# Reading a nanobody interface, side chain by side chain

The surface covered by the starting nanobody was a largely helical patch on a reverse transcriptase zinc-binding domain-containing protein from sunflower, Helianthus annuus. It offered exposed aromatic rings and aliphatic side chains, interspersed with charged groups.

Target sequence: MFVWRAIEEKIASAVALRNRGINSLDTVCKTCGAAEESAAHILLRCNFAERTWELVTNWLKIPMVNVEGSLTDLLVETSEVQRSKGVRKAIYAVIIQTIWILWKTRNEKVFKGRQGKVQTVIEEIKEASYLGVKLRSKHGSLTRQEWWDFNVMF

Starting nanobody: EVQLVESGGGLVQPGGSLRLSCAASGRTSSINAVGWFRQAPGQEREFVALIDFLIDSTDYSDSAKGRFTISRDNAKNTVYLQMNSLKPEDTGVYFCAALLYWDYDNLYWGQGTQVTVSS

Computed backbone of the complex, before any changes:
Amino acid sequence: MFVWRAIEEKIASAVALRNRGINSLDTVCKTCGAAEESAAHILLRCNFAERTWELVTNWLKIPMVNVEGSLTDLLVETSEVQRSKGVRKAIYAVIIQTIWILWKTRNEKVFKGRQGKVQTVIEEIKEASYLGVKLRSKHGSLTRQEWWDFNVMF
Amino acid sequence: EVQLVESGGGLVQPGGSLRLSCAASGRTSSINAVGWFRQAPGQEREFVALIDFLIDSTDYSDSAKGRFTISRDNAKNTVYLQMNSLKPEDTGVYFCAALLYWDYDNLYWGQGTQVTVSS
Repeated sequence: MFVWRAIEEKIASAVALRNRGINSLDTVCKTCGAAEESAAHILLRCNFAERTWELVTNWLKIPMVNVEGSLTDLLVETSEVQRSKGVRKAIYAVIIQTIWILWKTRNEKVFKGRQGKVQTVIEEIKEASYLGVKLRSKHGSLTRQEWWDFNVMF
Repeated sequence: EVQLVESGGGLVQPGGSLRLSCAASGRTSSINAVGWFRQAPGQEREFVALIDFLIDSTDYSDSAKGRFTISRDNAKNTVYLQMNSLKPEDTGVYFCAALLYWDYDNLYWGQGTQVTVSS
């Protein structure tokens, strides 16, 4: 079973939660825009995120994400990719996993002082997404090599 | 503002167990993650465990893996650290710290609770 829908819902809830927290700070002004922009910085615009997306999009054989856009724009653009339905769902799951792993890497940096390596992040994304896709009953024969090459026939 | 208060520390024999609590108050909806740290006398504060509030993913230091469990109760705005198989080297002041969604590089610290493991 894909777990990407559960992760998608938690990401949307986290954005809504930041907006609710920002409402309590409205008297200091720009906080709502800044909160969304700050999440987008961690997940899209910083050098670490941008390099991660370059490797992910190359692997998925799709255009580079628009790092100047919003997380919402990213999710919409991903759902509109011109591929078969099965491949689109796999790409969307990888996008969600990438967002989650970038978020997790930020927490590790702040709490543990550990700067993540982009190559390690890519392997983690491939591994987590492979397990998610393989657990679907109709993709149980998917091999690791097919996934690492993103050579899939859904 | 977010305020954190630790509790549950105490004196325990080697092999024993304690459960620490980190109660959050104030603007708790802004918390992204909570971690536990500890500091022995004359030592630097060191990471113990972390729980991420997005999907409740956890991470542990090597010394905590297999012995400690971090968890949370959203209804009580409280994060717990269950510490089992305690050793004398676990002695120290235990702090919880929060990371907020909009403050990317700063941790917000509690006051700490003493844990002493000795016979």

Residues are numbered sequentially along each chain, without an antibody numbering scheme. The binder's CDR2 loop lay over target Lys10, Ile11, Trp100 and Trp103, while CDR3 reached target Ser38, Ile42, Trp103, Arg106 and Val110. All three loops and the framework gathered around target Phe111.

Every structure, and every verdict on whether binding rose, fell or held steady, came from computation rather than measurement. Each variant carried several mutations in the binder and was compared with the working design, the best obtained up to that point.

## 1. Positions 32, 97 and 104

With leucine in place of Asn32, proline in place of Ala97 and arginine in place of Tyr104, the variant ranked worse. The original residues had met target Trp103, the edge of Phe111, and Ser38 and Ile42, respectively. The variant could not be placed reliably, so its contacts were unknown, though proline may have distorted the base of CDR3.

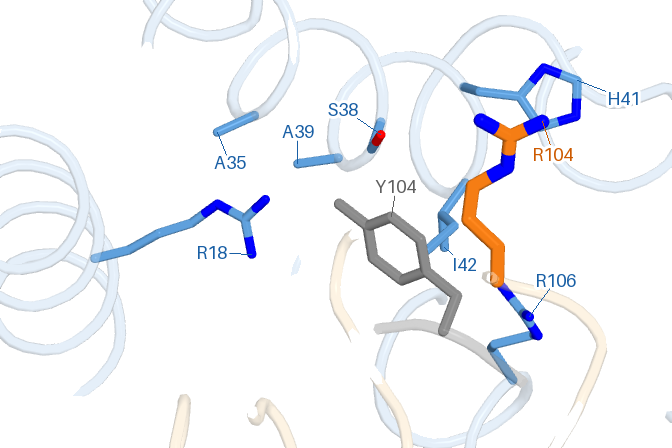
Arginine in place of Tyr104 near target Ser38, Ile42 and Arg106, with the old side chain gray, the new one orange and target residues blue. Throughout, dashed lines are the polar contacts of just the one model drawn; the discussion ignores those that don't recur across predictions.

## 2. Positions 55 and 99

Leucine in place of Ile55 and lysine in place of Leu99 also ranked worse. Ile55 had rested against target Lys10 and Trp100, and Leu99 against target Arg106, Val110 and Phe111. No dependable pose emerged, and neither mutation could be blamed individually.

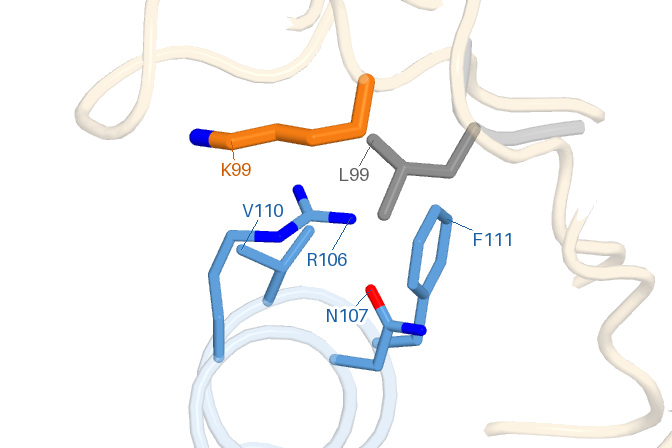
Lysine in place of Leu99 beside target Arg106, Asn107, Val110 and Phe111.

## 3. Positions 34, 99, 100 and 107

This variant had leucine in place of Val34, proline in place of Leu99, isoleucine in place of Leu100 and phenylalanine in place of Leu107. It ranked worse. Binder Leu99 and Leu107 had covered target Val110 and Phe111, Val34 had grazed Phe111, and Leu100's backbone had hydrogen-bonded to target Arg106. The new pose was uncertain, but proline's restricted backbone could have disturbed that neighboring bond.

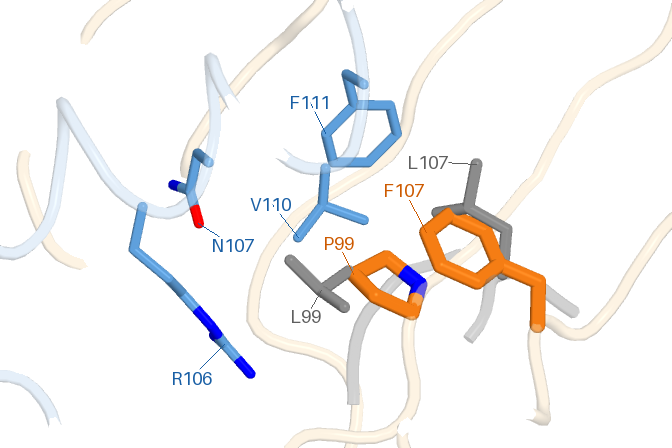
Proline in place of Leu99 and phenylalanine in place of Leu107, overlaid on the earlier pose by target Val110 and Phe111.

## 4. Positions 101 and 107

Phenylalanine in place of Tyr101, together with alanine in place of Leu107, gave a worse ranking. Tyr101 had leaned on target Trp103 and lost only its hydroxyl, whereas position 107 lost most of the side chain facing target Val110 and Phe111. Reduced hydrophobic cover was a plausible cost, although no trustworthy pose confirmed it.

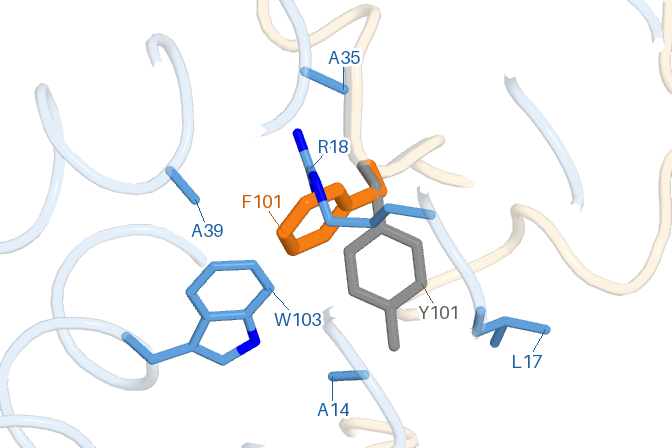
Phenylalanine in place of Tyr101, overlaid on the earlier pose near target Arg18, Ala35 and Trp103.

## 5. Positions 54, 57 and 102

Isoleucine in place of Leu54, threonine in place of Ser57 and aspartate in place of Trp102 ranked better, and this variant became the working design. Ile54 kept target Lys10 and Trp103 but gave up Ile11 and Trp100, and Thr57 lost serine's steady contact with Trp100. Meanwhile, binder Ile55 gained target Trp103. Binder Trp102 had lacked a stable partner, and Asp102 just brushed target Ser38. Removing an unused hydrophobic ring may have helped, but the credit belonged to the whole set.

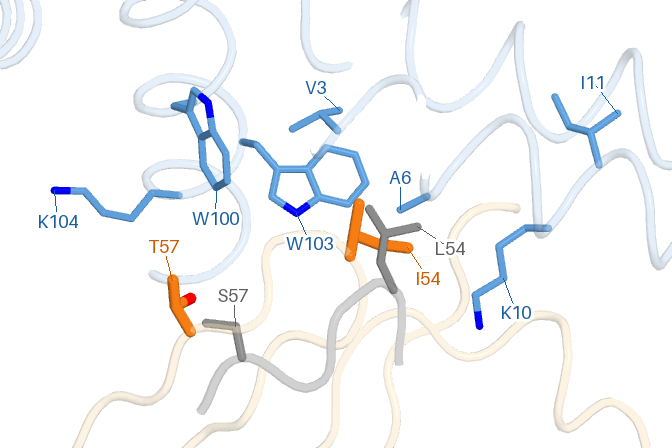
Isoleucine in place of Leu54 and threonine in place of Ser57, near target Lys10, Ile11, Trp100 and Trp103.

## 6. Positions 55 and 107

The ranking was far worse with valine in place of Ile55 and methionine in place of Leu107. Ile55 had by then been touching target Val3 and Trp103, with Leu107 still against target Val110 and Phe111. Shorter valine and more flexible methionine might each have loosened a hydrophobic contact, but the pose was too uncertain to tell.

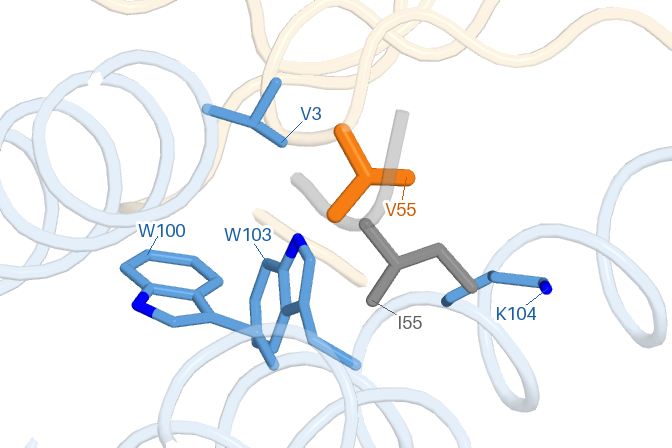
Valine in place of Ile55 near target Val3, Trp100 and Trp103.

## 7. Positions 55 and 101

Phenylalanine in place of Ile55 and leucine in place of Tyr101 produced a better ranking, and both were carried forward. Position 55 exchanged target Val3 for Ile7 and Trp100 while keeping Trp103, so its broad ring plausibly suited the paired tryptophans. Tyr101 had contacted target Ala35 and made a backbone hydrogen bond to Ser38; Leu101 instead nestled against Ser38 and Trp103. Binder Asp56 also gained a salt bridge with target Lys10. The two mutations' contributions were not separated.

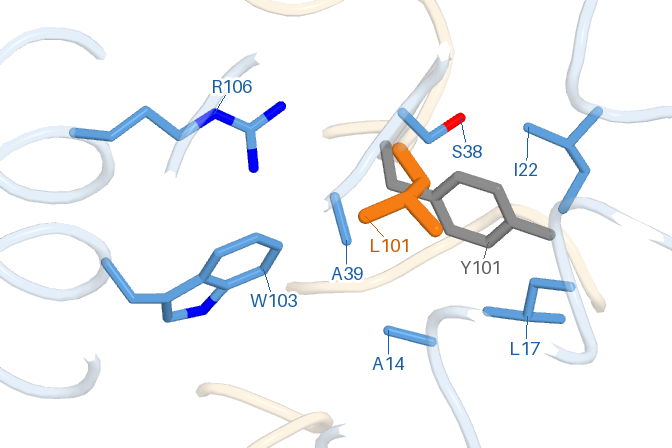
Leucine in place of Tyr101 near target Ser38 and Trp103, with the old binder overlaid on the new pose.

## 8. Positions 52, 101, 102 and 106

Serine in place of Asp52, tyrosine in place of Leu101, phenylalanine in place of Asp102 and aspartate in place of Asn106 ranked far worse. Asp52 had hydrogen-bonded to target Trp103 and Asn107, which shorter serine might not have reached. Aromatic bulk also returned near target Ser38, while binder Asn106 had no lasting contact to lose. Without a reliable pose, the cause stayed open.

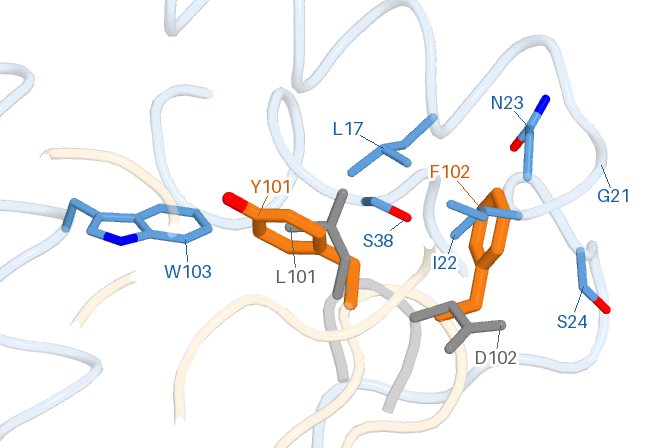
Tyrosine in place of Leu101 and phenylalanine in place of Asp102, overlaid on the earlier pose near target Ile22, Ser38 and Trp103.

## 9. Positions 33, 52, 55 and 106

A far worse ranking followed leucine in place of Ala33, asparagine in place of Asp52, glutamate in place of Phe55 and glycine in place of Asn106. The complex could not be modelled with confidence. Glutamate put a charge where a ring had met target Ile7, Trp100 and Trp103, probably a poor match. Leucine may also have crowded target Phe111, and asparagine may have altered the hydrogen bonds from binder position 52.

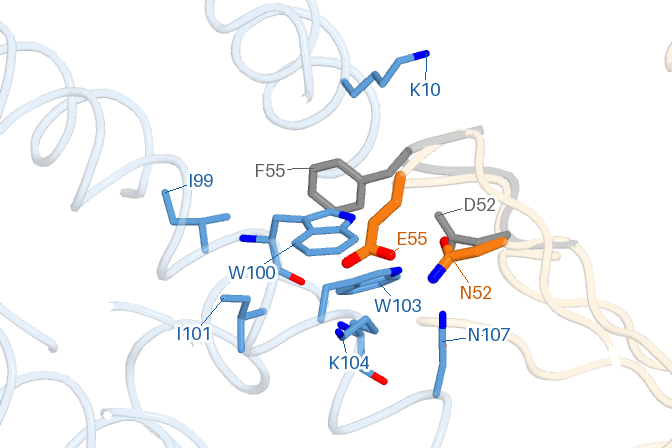
Glutamate in place of Phe55 and asparagine in place of Asp52, overlaid on the earlier pose by target Trp100, Trp103 and Asn107.

## 10. Positions 29, 34, 101 and 106

Combining aspartate in place of Ser29, isoleucine in place of Val34, arginine in place of Leu101 and phenylalanine in place of Asn106 ranked far worse. Binder positions 29 and 106 remained without steady partners, and position 34 still only skimmed target Phe111. Arg101 reached target Ala34 and made a backbone hydrogen bond to Ser38, but lost Trp103. That loss may have outweighed the gains, which included a salt bridge from binder Asp105 to target Lys109.

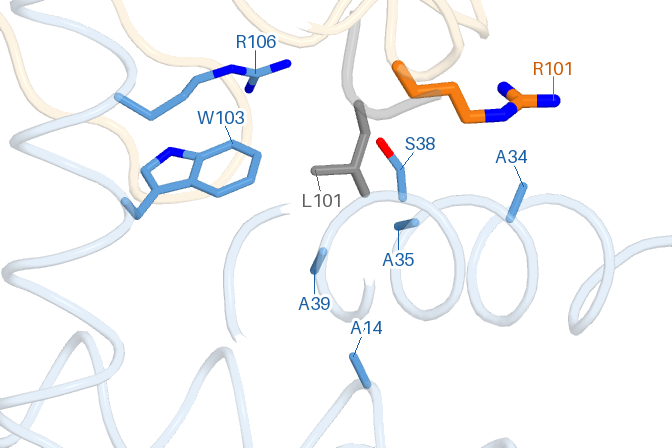
Arginine in place of Leu101 among target Ala34, Ala35, Ser38 and Trp103.

## 11. Positions 99 and 102

With isoleucine in place of Leu99 and tyrosine in place of Asp102, the design ranked far worse. Leu99 had lain against target Val110 and Phe111, and Asp102 at the fringe of target Ser38. No credible pose was found, but the result fitted the idea that a large ring was unhelpful at position 102.

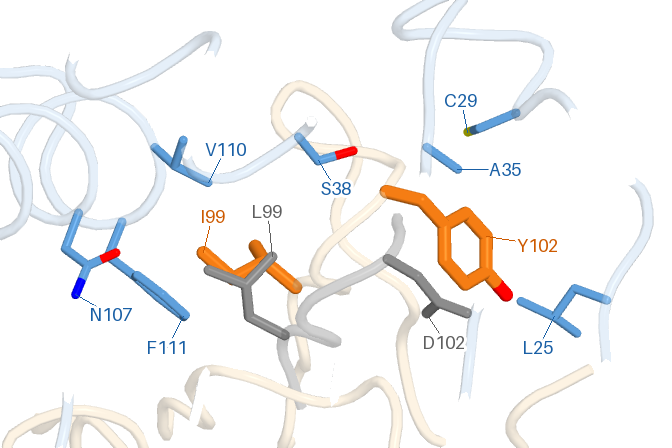
Isoleucine in place of Leu99 and tyrosine in place of Asp102, with target Ser38, Val110 and Phe111.

## 12. Positions 32, 53 and 99

Alanine in place of Asn32, tyrosine in place of Phe53 and lysine in place of Leu99 ranked far worse. Lys99 preserved leucine's contacts with target Val110 and Phe111, and neither ring at position 53 engaged the target steadily. The visible loss was at position 32, where alanine scarcely reached the target Trp103 that asparagine had rested on. That was a possible cause, though not an isolated one.

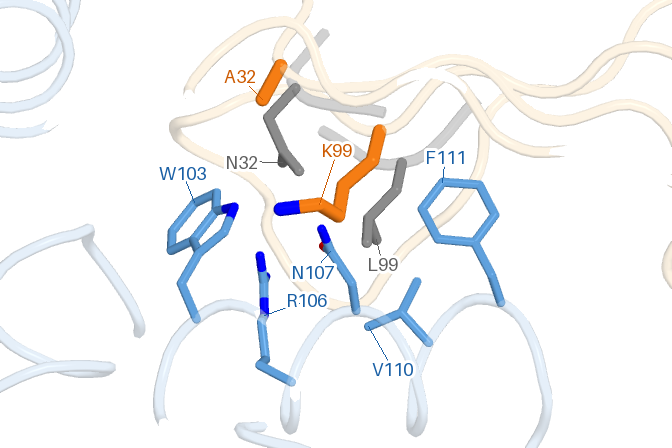
Lysine in place of Leu99 and alanine in place of Asn32, near target Trp103, Val110 and Phe111.

## 13. Positions 35, 59 and 97

The variant with serine in place of Gly35, asparagine in place of Asp59 and glutamine in place of Ala97 ranked far worse. Asp59 had formed a salt bridge with target Lys112 while sitting near the like-charged Glu108, so neutralizing it removed both an attraction and a repulsion. Gly35 and Ala97 had bordered target Phe111, where larger side chains may have lacked room. The pose was unresolved, leaving both explanations tentative.

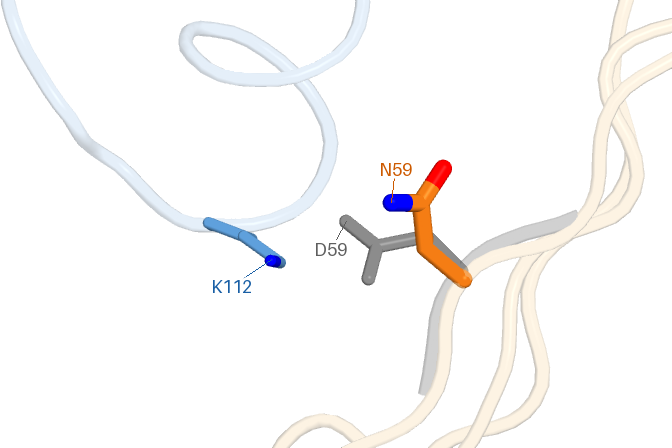
Asparagine in place of Asp59, overlaid on the earlier pose beside target Lys112.

## 14. Positions 30, 57 and 104

Arginine in place of Ser30, isoleucine in place of Thr57 and glycine in place of Tyr104 ranked worse. Arg30 gained a faint contact with target Leu25, Ile57 sat more firmly on target Trp100, and binder Asp105 paired with target Lys109. Gly104 kept the backbone hydrogen bond to target Arg106 but lost tyrosine's contacts with His41 and Ile42. That loss, or glycine's flexibility, may have offset the gains.

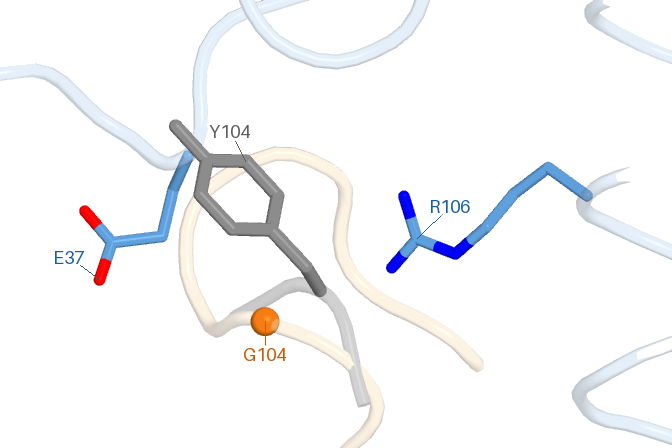
Glycine in place of Tyr104 near target Glu37 and Arg106, with the old binder overlaid on the new pose.

## 15. Positions 102 and 104

Glutamate in place of Asp102 and histidine in place of Tyr104 ranked about the same, and the working design was retained. Glu102 kept the negative charge and the slight contact with target Ser38. His104 still met target His41 and Ile42, although the backbone bond to Arg106 disappeared. Tyrosine itself therefore seemed dispensable.

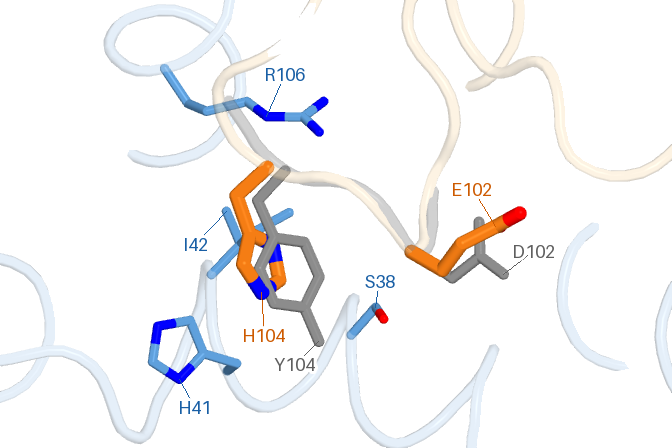
Histidine in place of Tyr104 and glutamate in place of Asp102 near target Ser38, His41 and Ile42, with the old binder overlaid on the new pose.

## 16. Positions 53, 99, 104 and 106

Tyrosine in place of Phe53, lysine in place of Leu99, alanine in place of Tyr104 and arginine in place of Asn106 ranked better, and all were adopted. Lys99 retained target Val110 and Phe111 and added a hydrogen bond to target Asn107, a pattern suited to a hydrocarbon chain with a polar tip. Ala104 kept target Ile42 but gave up His41 and the backbone bond to target Arg106. Binder positions 53 and 106 still had no steady partners.

Tyr53 and Lys99 had also appeared in variant 12, and Lys99 in variant 2, both without that hydrogen bond being seen. Any benefit from lysine thus appeared to depend on the accompanying residues.

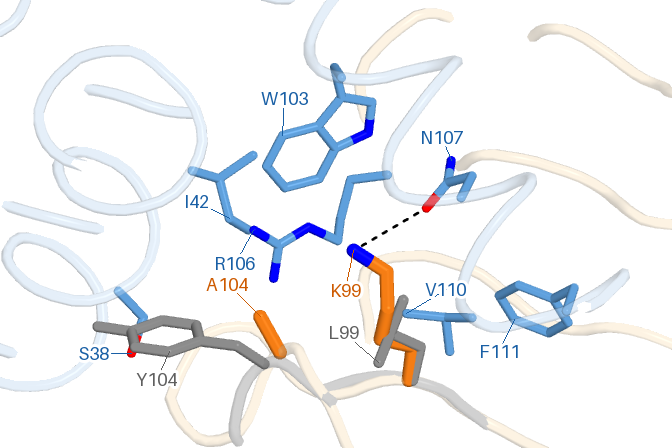
Alanine in place of Tyr104 and lysine in place of Leu99 near target Ile42, Asn107, Val110 and Phe111, with the old binder overlaid on the new pose.

## What the target asked of a binder

Variant 16, which also carried the mutations of variants 5 and 7, was the best overall. It ranked far better than the start, and its predicted interface was moderately confident.

Final nanobody: EVQLVESGGGLVQPGGSLRLSCAASGRTSSINAVGWFRQAPGQEREFVALIDYIFDTTDYSDSAKGRFTISRDNAKNTVYLQMNSLKPEDTGVYFCAAKLLDDADRLYWGQGTQVTVSS

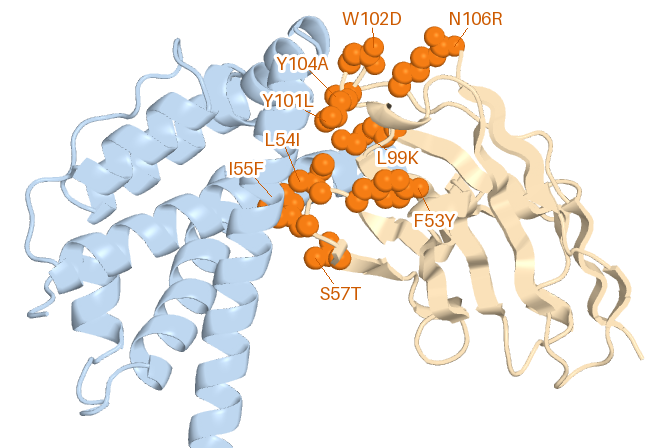
The whole final complex, with the target pale blue, the binder pale orange and side chains that differ from the start as orange spheres.

The predictions favored a binder built around target Trp103 and Phe111. Around Trp103 they favored Asn32, the hydrogen-bonding Asp52, and hydrophobic Ile54, Phe55 and Leu101. In the final model those last three also extended onto the target stretch from Arg18 to Ala35. Around Phe111 they favored small Ala33, nonpolar Phe37, Phe47, Leu50 and Leu107, and Lys99, whose chain covered hydrophobic surface while also bonding to target Asn107.

At the margins, the preferred design had an acidic residue at position 102, just an alanine against target Ile42, and salt bridges from binder Asp59 and Asp105 to target Lys112 and Arg106, respectively.

Because mutations always came in groups, the cautions were provisional. The predictions disfavored variants with a small or charged residue at binder position 55, arginine or a restored tyrosine at 101, an aromatic ring at 102, proline in CDR3, or replacements for Asn32, Asp52, Asp59 and Leu107.